The target is a cytochrome b5 heme-binding domain-containing protein from unclassified Klosneuvirinae.

Target sequence: MKMRSFTLDEVKVHNGEKDCWIVIRDFVYDVTEFLELHPGGKEVLLKCGGTDCTGEFEEIMHSDAAEKLMEKYLVGRYSRLVVKEVEED

Starting nanobody binder, numbered sequentially along the chain: QVQLVESGGGSVQPGGSLRLSCVVSGYTVSDALVGWFRQVPGKGLEWVSGIYGPVGDTYYADSVKGRFTISQDNAKNTVYLQMNSLKPEDTAMYYCAALPTTGGSTLSRTYWGKGTQVTVSS

Modelled complex:
Amino acid sequence: MKMRSFTLDEVKVHNGEKDCWIVIRDFVYDVTEFLELHPGGKEVLLKCGGTDCTGEFEEIMHSDAAEKLMEKYLVGRYSRLVVKEVEED
Amino acid sequence: QVQLVESGGGSVQPGGSLRLSCVVSGYTVSDALVGWFRQVPGKGLEWVSGIYGPVGDTYYADSVKGRFTISQDNAKNTVYLQMNSLKPEDTAMYYCAALPTTGGSTLSRTYWGKGTQVTVSS
Repeated sequence: MKMRSFTLDEVKVHNGEKDCWIVIRDFVYDVTEFLELHPGGKEVLLKCGGTDCTGEFEEIMHSDAAEKLMEKYLVGRYSRLVVKEVEED
Repeated sequence: QVQLVESGGGSVQPGGSLRLSCVVSGYTVSDALVGWFRQVPGKGLEWVSGIYGPVGDTYYADSVKGRFTISQDNAKNTVYLQMNSLKPEDTAMYYCAALPTTGGSTLSRTYWGKGTQVTVSS
């Protein structure tokens, strides 16, 4: 089954305590429920809300643990296309 | 099996101090993100403080900055929360939580202690 793809414009609006998405590598995660349970505090995640936080996340969580923890928050793929195709515009 | 055991709670007067301990077994605290949470009955969990074991970075909720200090002792595999200038508002059940940052799929979750009660009353 093909996963949904999200653009930056779709991700960036999810940047608050009640609706927080982050991008790690090629994937989008809804971490809203994890905010209140994050042992480092919700502000660490909120600073990443609506953005690509790959570097910050990989500095904190290494390897298989990070990937498996995040699986339950996965909502889709992140599209890095910055412009629409000419036919569609 | 990862287990967390809190201790050091008790009753103190406002302005007093307590030190909470979170003894971790089954995982090394220097490889974990460890946090303290608290809960007043009838209210949700509130994050208090965290420590990132690999480098020792510390984080605090605004409500406790300047009063609480989180630290770790790798030789005892223990995280501490030193609580100074305690206020009645700090009364809560305090829990430690550990999120392993390395390891396999069985470690891909947050582990919780059973809690220790802190009561601040005049």

Every structure and binding effect here, however plausible, is computed rather than measured.

## Trial 1

The starting design is the first parent. Its Leu33 rests on target Pro39 and Gly40, Gly35 grazes Pro39, Pro100 grazes Met61, and Ser108 lies against Lys68. Do Leu33 to Asn, Gly35 to Leu, Pro100 to Gly and Ser108 to Thr improve affinity?

Result: No, predicted affinity is far poorer. No reliable binding pose emerges. Leucine may crowd target Pro39, though four simultaneous swaps leave the cause open.

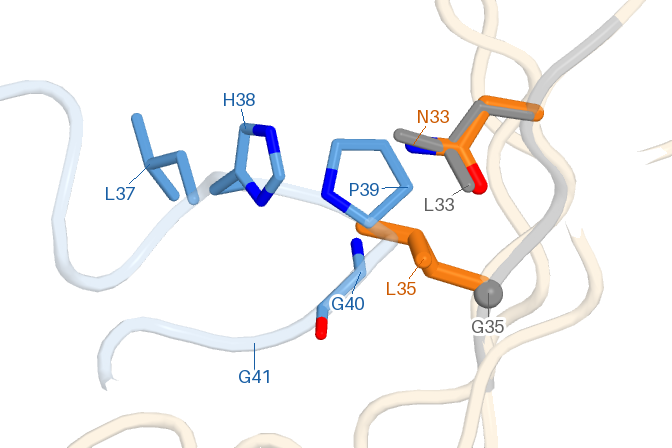
Leu33 to Asn and Gly35 to Leu overlaid on the parent's pose, with old side chains gray, new ones orange and target residues 37 to 41 blue. The close-ups each come from a single predicted structure, whose polar contacts are dashed; the text counts only contacts that most of the models share.

## Trial 2

Binder Tyr52 touches target Ile60 and hydrogen-bonds to the backbone of Glu59 and Ile60. Thr102 brushes target His62 and Ala65, Leu107 has no lasting contact, and Ser108 meets Lys68. Would Tyr52 to Phe, Thr102 to Gly, Leu107 to Arg and Ser108 to Thr mature affinity?

Result: No, modelled affinity erodes sharply. The binder cannot be placed with confidence. Phenylalanine lacks tyrosine's hydrogen-bonding hydroxyl, which may be part of the reason.

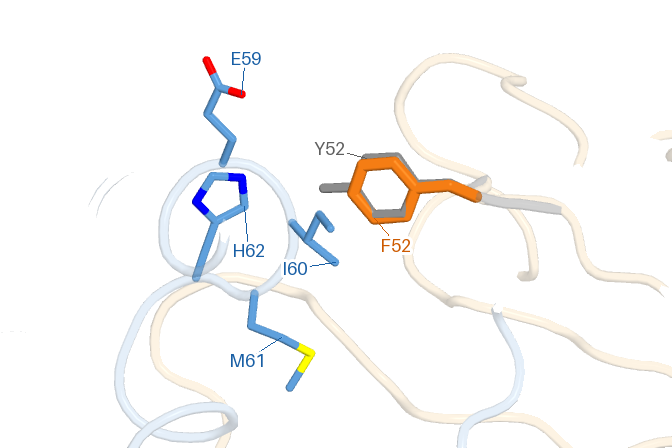
Tyr52 to Phe on the parent's pose, near target Glu59 and Ile60.

## Trial 3

Ser108, in the binder's CDR3 loop, leans on target Lys68. What happens to binding with Ser108 to Pro?

Result: Predicted binding improves, and this variant becomes the parent. Pro108 sits against target Ala65, Lys68 and Leu69. Its nonpolar ring probably suits this helical surface and may also stiffen the loop.

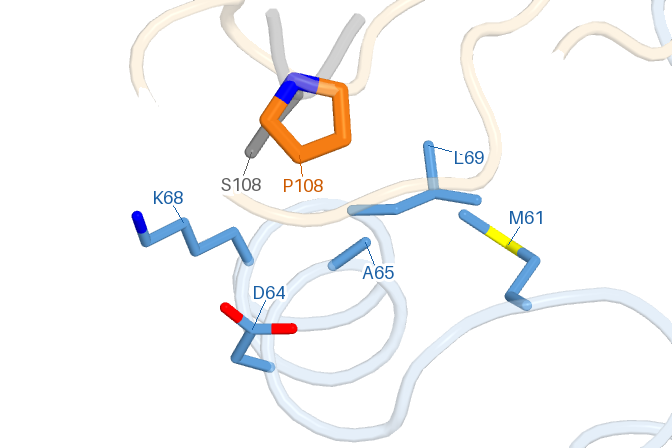
Ser108 to Pro beside target Ala65, Lys68 and Leu69.

## Trial 4

Val34, in CDR1, only skims target Pro39. How does Val34 to Tyr affect recognition?

Result: Modelled recognition suffers. Tyrosine makes the same faint contact, so the contacts do not explain the loss. This position usually faces a nanobody's core, where a large ring might fit badly.

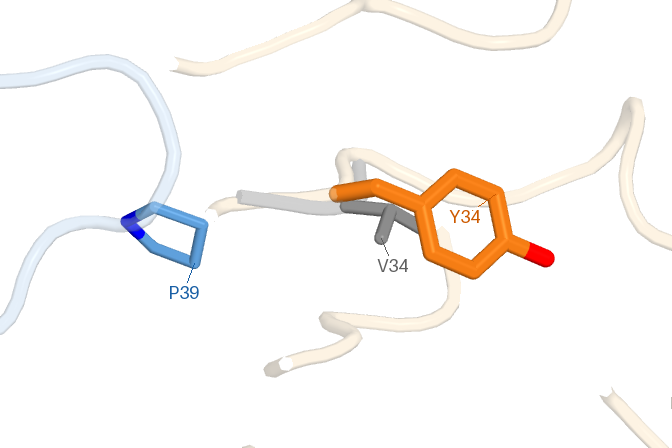
Val34 to Tyr near target Pro39.

## Trial 5

Binder Leu33 covers target Pro39 and Gly40, and Leu99 meets Pro39 and Leu69. Thr101 lies against target Ile60 and Met61 and shares a backbone hydrogen bond with His62, while Gly103 skims His62, Asp64 and Ala65. Are Leu33 to Gln, Leu99 to Tyr, Thr101 to Gln and Gly103 to Lys together a gain or a loss?

Result: Seemingly a heavy loss, with no dependable pose predicted. Larger or more polar side chains may suit these mostly nonpolar contacts poorly, but no swap can be singled out.

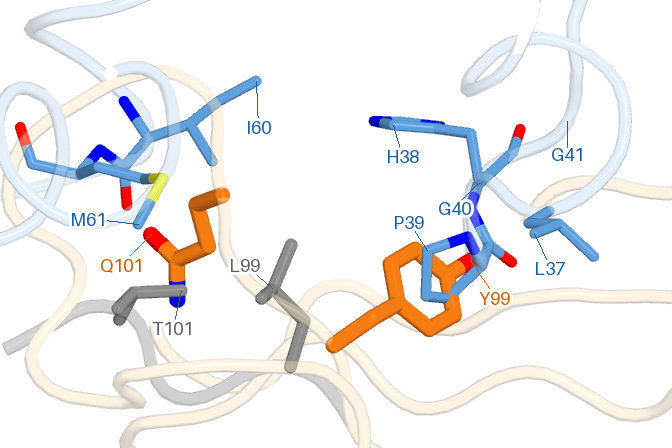
Thr101 to Gln and Leu99 to Tyr on the parent's pose, near target Pro39, Ile60 and Met61.

## Trial 6

Binder Thr101 holds target Ile60, Met61 and the His62 backbone, and Thr102 rests on His62. Arg109 grazes target Leu69, and Thr110 grazes Phe34 and Pro39. Do Thr101 to Trp, Thr102 to Val, Arg109 to Leu and Thr110 to Arg give better affinity?

Result: No, computed affinity is much poorer. The pose becomes uncertain. Tryptophan's bulk and arginine's charge beside nonpolar target residues are both plausible causes.

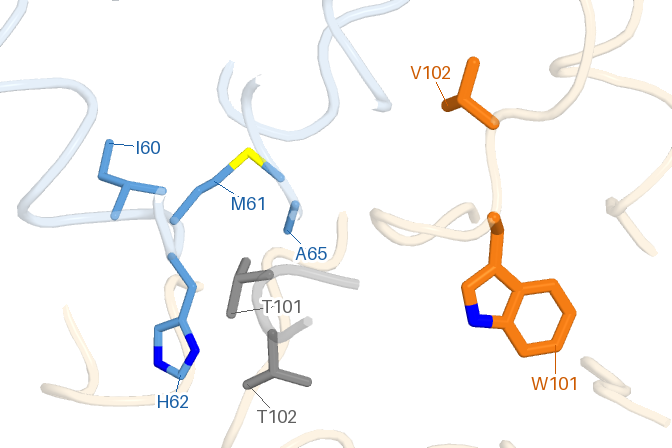
Thr101 to Trp and Thr102 to Val on the parent's pose, near target Ile60, Met61 and His62.

## Trial 7

Thr110, in CDR3, only just reaches target Phe34 and Pro39. Is Thr110 to Val an affinity-maturing change?

Result: Yes, predicted affinity matures, and the swap is carried forward. Val110 now settles against both target residues. Valine keeps threonine's branched shape but has a methyl in place of the hydroxyl, which likely suits these two nonpolar rings.

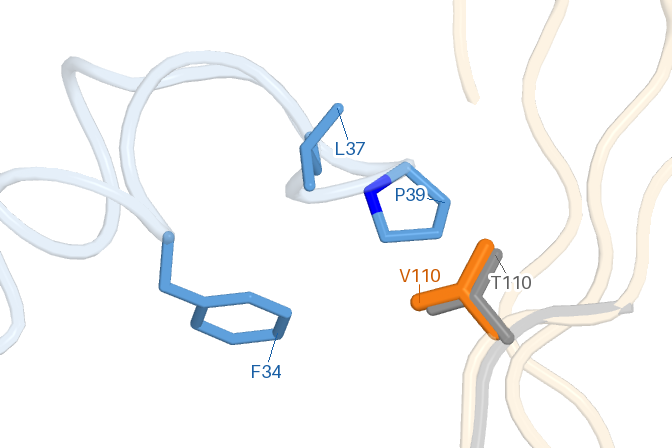
Thr110 to Val beside target Phe34, Leu37 and Pro39.

## Trial 8

Asp31, in CDR1, makes no consistent contact with the target. What happens to binding with Asp31 to Asn?

Result: Predicted binding stays about level, and the parent is unchanged. Asparagine makes no lasting contact either, so the charge here probably matters little.

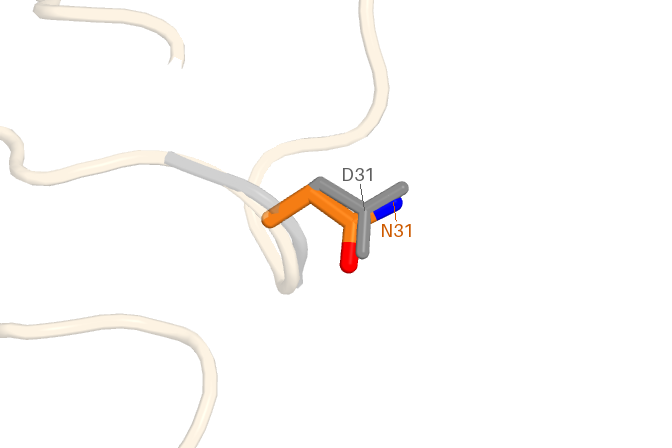
Asp31 to Asn, with no target residue close enough to draw.

## Trial 9

Binder Leu33 rests on target Pro39 and Gly40. In CDR2, Tyr52 touches target Ile60 and bonds to the Glu59 and Ile60 backbone, while Gly53, like Asp31, has no stable partner. How do Asp31 to Asn, Leu33 to Ile, Tyr52 to Pro and Gly53 to Thr affect recognition?

Result: Modelled recognition improves, and all four swaps enter the parent. Ile33 meets target His38, Pro39 and Ile60, Pro52 covers Gly40 and Val44, and Thr53 takes up Ile60. Binder Ala97 gains packing on target Pro39 as Trp47 loses it.

Closer nonpolar fit apparently outweighs the lost tyrosine hydrogen bonds. Asn31, neutral alone and still out of contact, probably adds little, and credit cannot be divided among the other three.

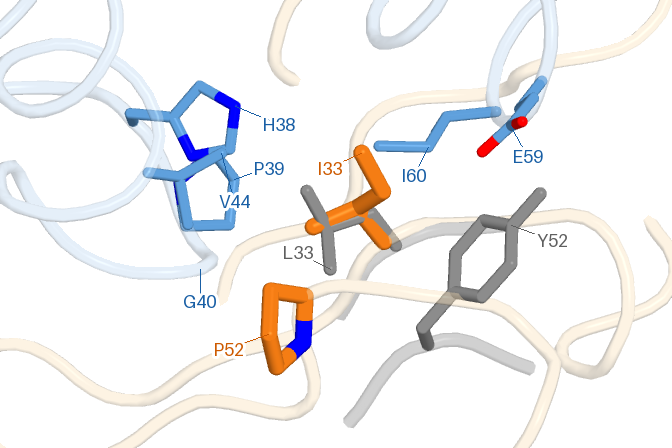
Leu33 to Ile and Tyr52 to Pro among target His38, Pro39, Gly40, Val44 and Ile60.

## Trial 10

Binder Ile33 contacts target His38, Pro39 and Ile60, and Leu99 contacts Pro39 and Leu69. Pro100 brushes target Met61, and Gly103 brushes His62, Asp64 and Ala65. Do Ile33 to Arg, Leu99 to Tyr, Pro100 to Lys and Gly103 to Phe add up to a gain or a loss?

Result: Apparently a large loss, as the prediction finds no trustworthy pose. Every swap adds bulk and two add charge, which together may overwhelm a snug interface.

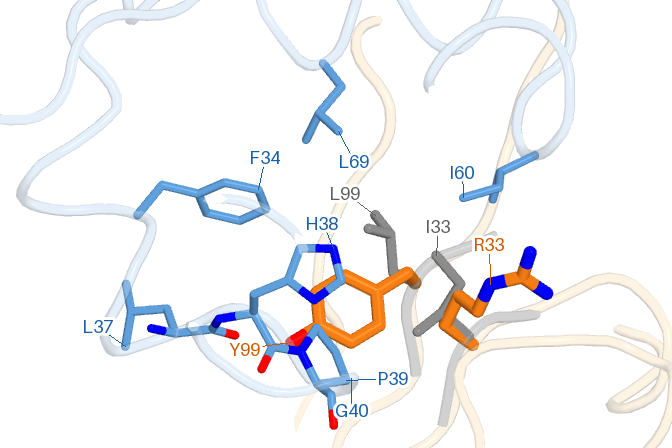
Ile33 to Arg and Leu99 to Tyr on the parent's pose, near target Pro39, Ile60 and Leu69.

## Trial 11

Binder Pro52 lies on target Gly40 and Val44. Does Pro52 to Phe give better affinity than the parent has?

Result: No, predicted affinity is poorer. Phenylalanine keeps both contacts and reaches target Ile60, as does binder Val55. However, binder Thr53 loses Ile60 and Ala97 loses Pro39. The larger ring may gain contact at its neighbours' expense.

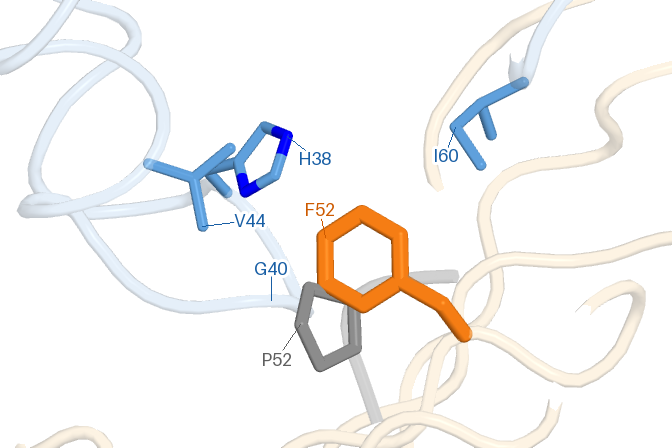
Pro52 to Phe near target Gly40, Val44 and Ile60.

## Trial 12

Binder Thr53 sits against target Ile60. Would Thr53 to Met mature affinity?

Result: No, computed affinity erodes. Methionine only grazes Ile60, and binder Pro52 slips off target Gly40. A short, branched side chain probably fits here better than a long, flexible one.

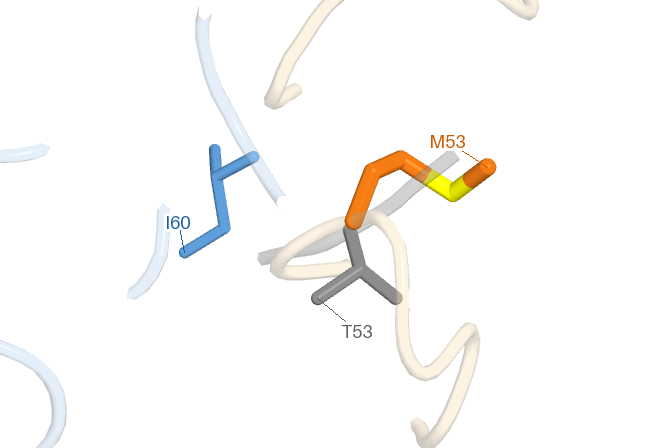
Thr53 to Met beside target Ile60.

## Trial 13

Binder Gly35 makes glancing contact with target Pro39. What happens to binding with Gly35 to Met?

Result: Predicted binding deteriorates severely, leaving no credible pose. Having no side chain, glycine likely leaves the hollow that target Pro39 occupies. That would also fit the loss with leucine in trial 1.

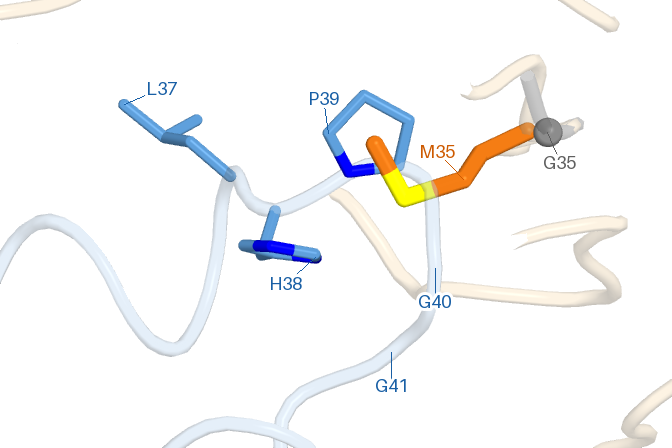
Gly35 to Met on the parent's pose, near target Pro39 and its neighbours.

## Trial 14

The ring of binder Pro52 covers target Gly40 and Val44. How does Pro52 to Ser affect recognition?

Result: Modelled recognition suffers. Serine holds no lasting contact, and binder Thr53 and Ala97 again lose target Ile60 and Pro39. Since both a smaller and a larger residue cost these contacts, proline's shape and rigidity may be what positions the loop.

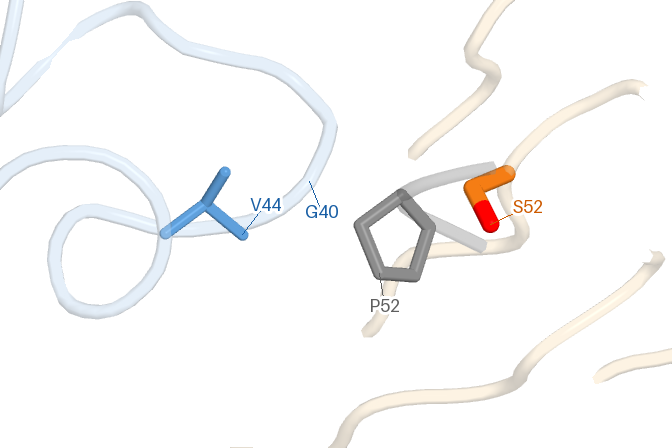
Pro52 to Ser near target Gly40 and Val44.

## Trial 15

Binder Ile33 meets target His38, Pro39 and Ile60, and Pro52 meets Gly40 and Val44. Pro100 skims target Met61, while Pro108 rests on Ala65, Lys68 and Leu69. Are Ile33 to Tyr, Pro52 to Thr, Pro100 to Tyr and Pro108 to Met a gain or a loss?

Result: Seemingly a major loss, with no convincing pose modelled. Removing three prolines may loosen the loops while two tyrosines crowd the interface, though these effects cannot be separated.

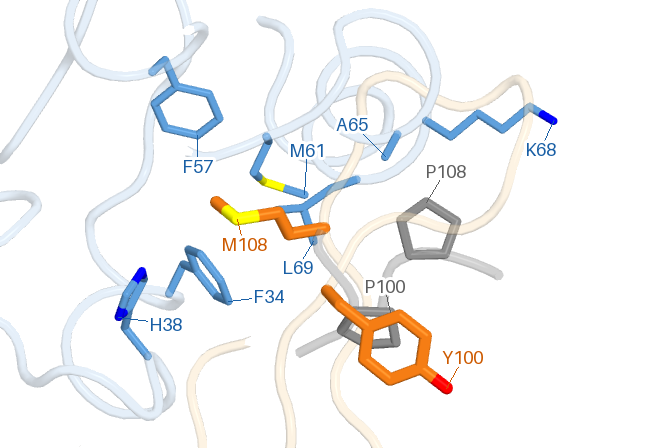
Pro108 to Met and Pro100 to Tyr on the parent's pose, near target Met61, Ala65, Lys68 and Leu69.

## Trial 16

Binder Ile33 and Leu99 share target Pro39, the first also touching His38 and Ile60 and the second Leu69. Thr102 grazes target His62 and Ala65, and Arg109 grazes Leu69. Do Ile33 to Phe, Leu99 to Phe, Thr102 to Gly and Arg109 to His improve affinity?

Result: No, predicted affinity is far poorer. The binder has no well-defined placement. Both phenylalanines keep their positions nonpolar, so shape may matter around target Pro39, although the other swaps could be responsible.

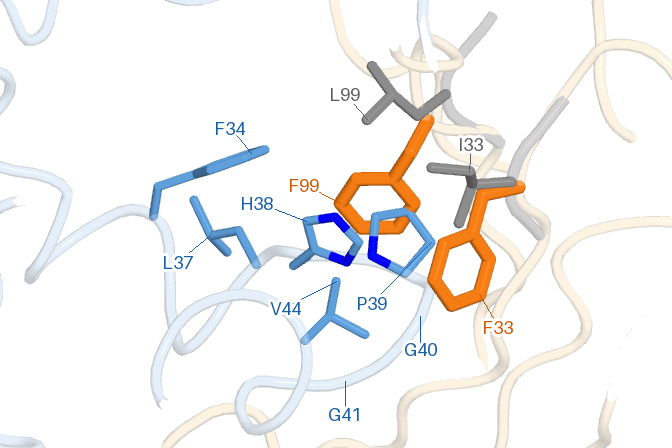
Ile33 to Phe and Leu99 to Phe on the parent's pose, around target His38, Pro39 and Gly40.

## Trial 17

Binder Gly35 lies just within reach of target Pro39. Would Gly35 to Phe count as affinity-maturing?

Result: No, modelled affinity erodes drastically, and no reliable pose remains. As with methionine, the likeliest explanation is that the side chain fills space the target's loop needs.

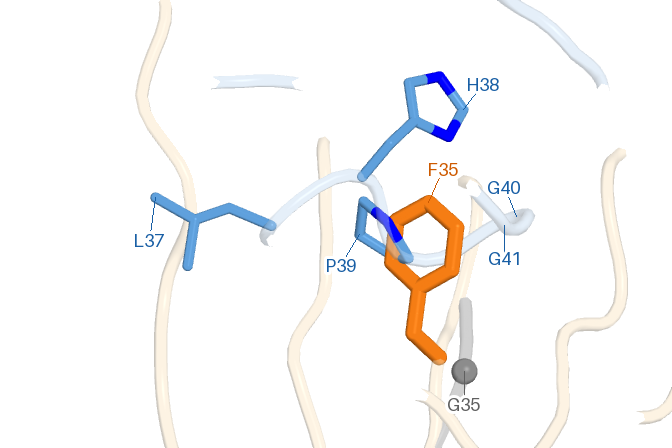
Gly35 to Phe on the parent's pose, near target Pro39 and its neighbours.

## Trial 18

Binder Thr101 nestles against target Ile60 and Met61, its backbone hydrogen-bonded to that of His62. What happens to binding with Thr101 to Trp alone?

Result: Predicted binding deteriorates greatly. Tryptophan keeps only Met61, and the backbone bond disappears. Binder Thr53 and Ala97 also lose target Ile60 and Pro39. The bulky ring probably pushes the two backbones apart, and it may account for much of the loss in trial 6.

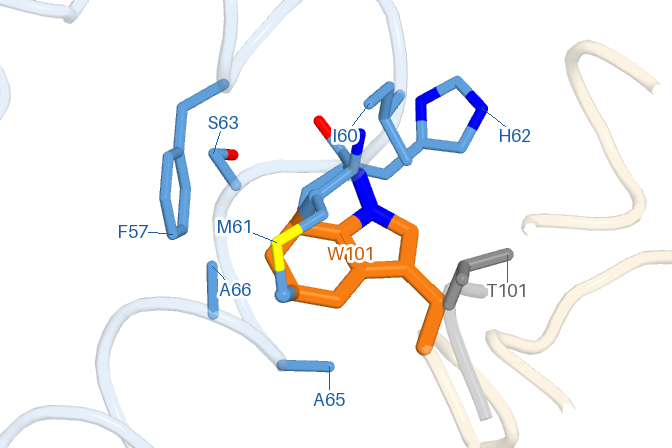
Thr101 to Trp near target Ile60, Met61 and His62.

## Trial 19

Gly103, in CDR3, lightly touches target His62, Asp64 and Ala65. How does Gly103 to Ser affect recognition?

Result: Modelled recognition looks essentially the same, so the parent stays. Ser103 rests on target His62 and hydrogen-bonds to it through both backbone and side chain. These bonds may merely replace bonds to water.

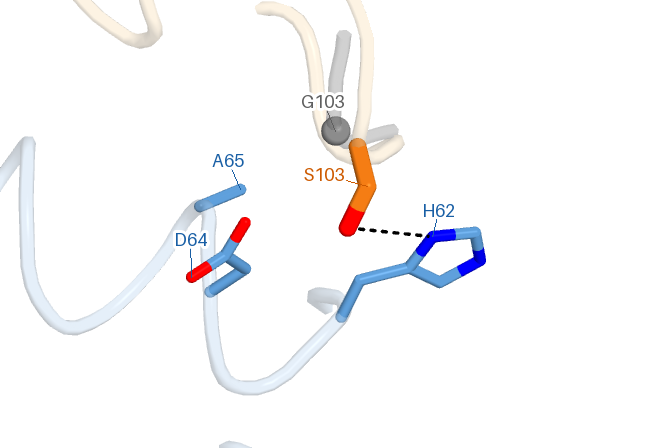
Gly103 to Ser near target His62, Asp64 and Ala65.

## What the target wants

The best design comes from trial 9 and carries Asn31, Ile33, Pro52, Thr53, Pro108 and Val110. It is predicted to bind far better than the start, with a confidently modelled interface.

Final sequence: QVQLVESGGGSVQPGGSLRLSCVVSGYTVSNAIVGWFRQVPGKGLEWVSGIPTPVGDTYYADSVKGRFTISQDNAKNTVYLQMNSLKPEDTAMYYCAALPTTGGSTLPRVYWGKGTQVTVSS

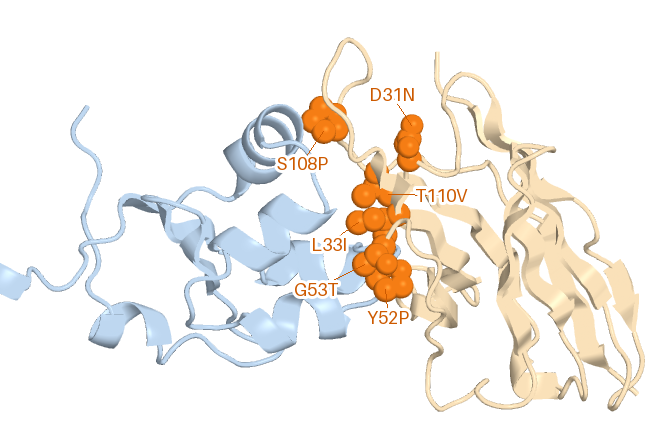
The final complex, with the target pale blue, the binder pale orange and the changed side chains as orange spheres.

The predictions favor a close, nonpolar enclosure for target Pro39, made from binder Ile33, Phe37, Ala97, Leu99 and Val110, with Gly35 leaving room. In the binder's framework, Trp47 hydrogen-bonds to the Pro39 backbone and covers target Gly40 and Gly41, while Phe37 and Trp112 rest on target Leu37.

Around that centre they favor compact side chains: proline at binder 52 for target Gly40 and Val44, threonine at 53 for Ile60, proline at 108 for Ala65, Lys68 and Leu69, and valine at 110 for Phe34. Binder Thr101 fits against target Ile60 and Met61 while allowing the backbone bond to His62.

They disfavor added bulk at binder 34, 35, 53 and 101, and either phenylalanine or serine in place of Pro52. Aromatic or polar replacements at 33 and 99 also look risky, though they appear only alongside other swaps. Removing the charge at binder 31 or adding hydrogen bonds at 103 brings no clear predicted benefit.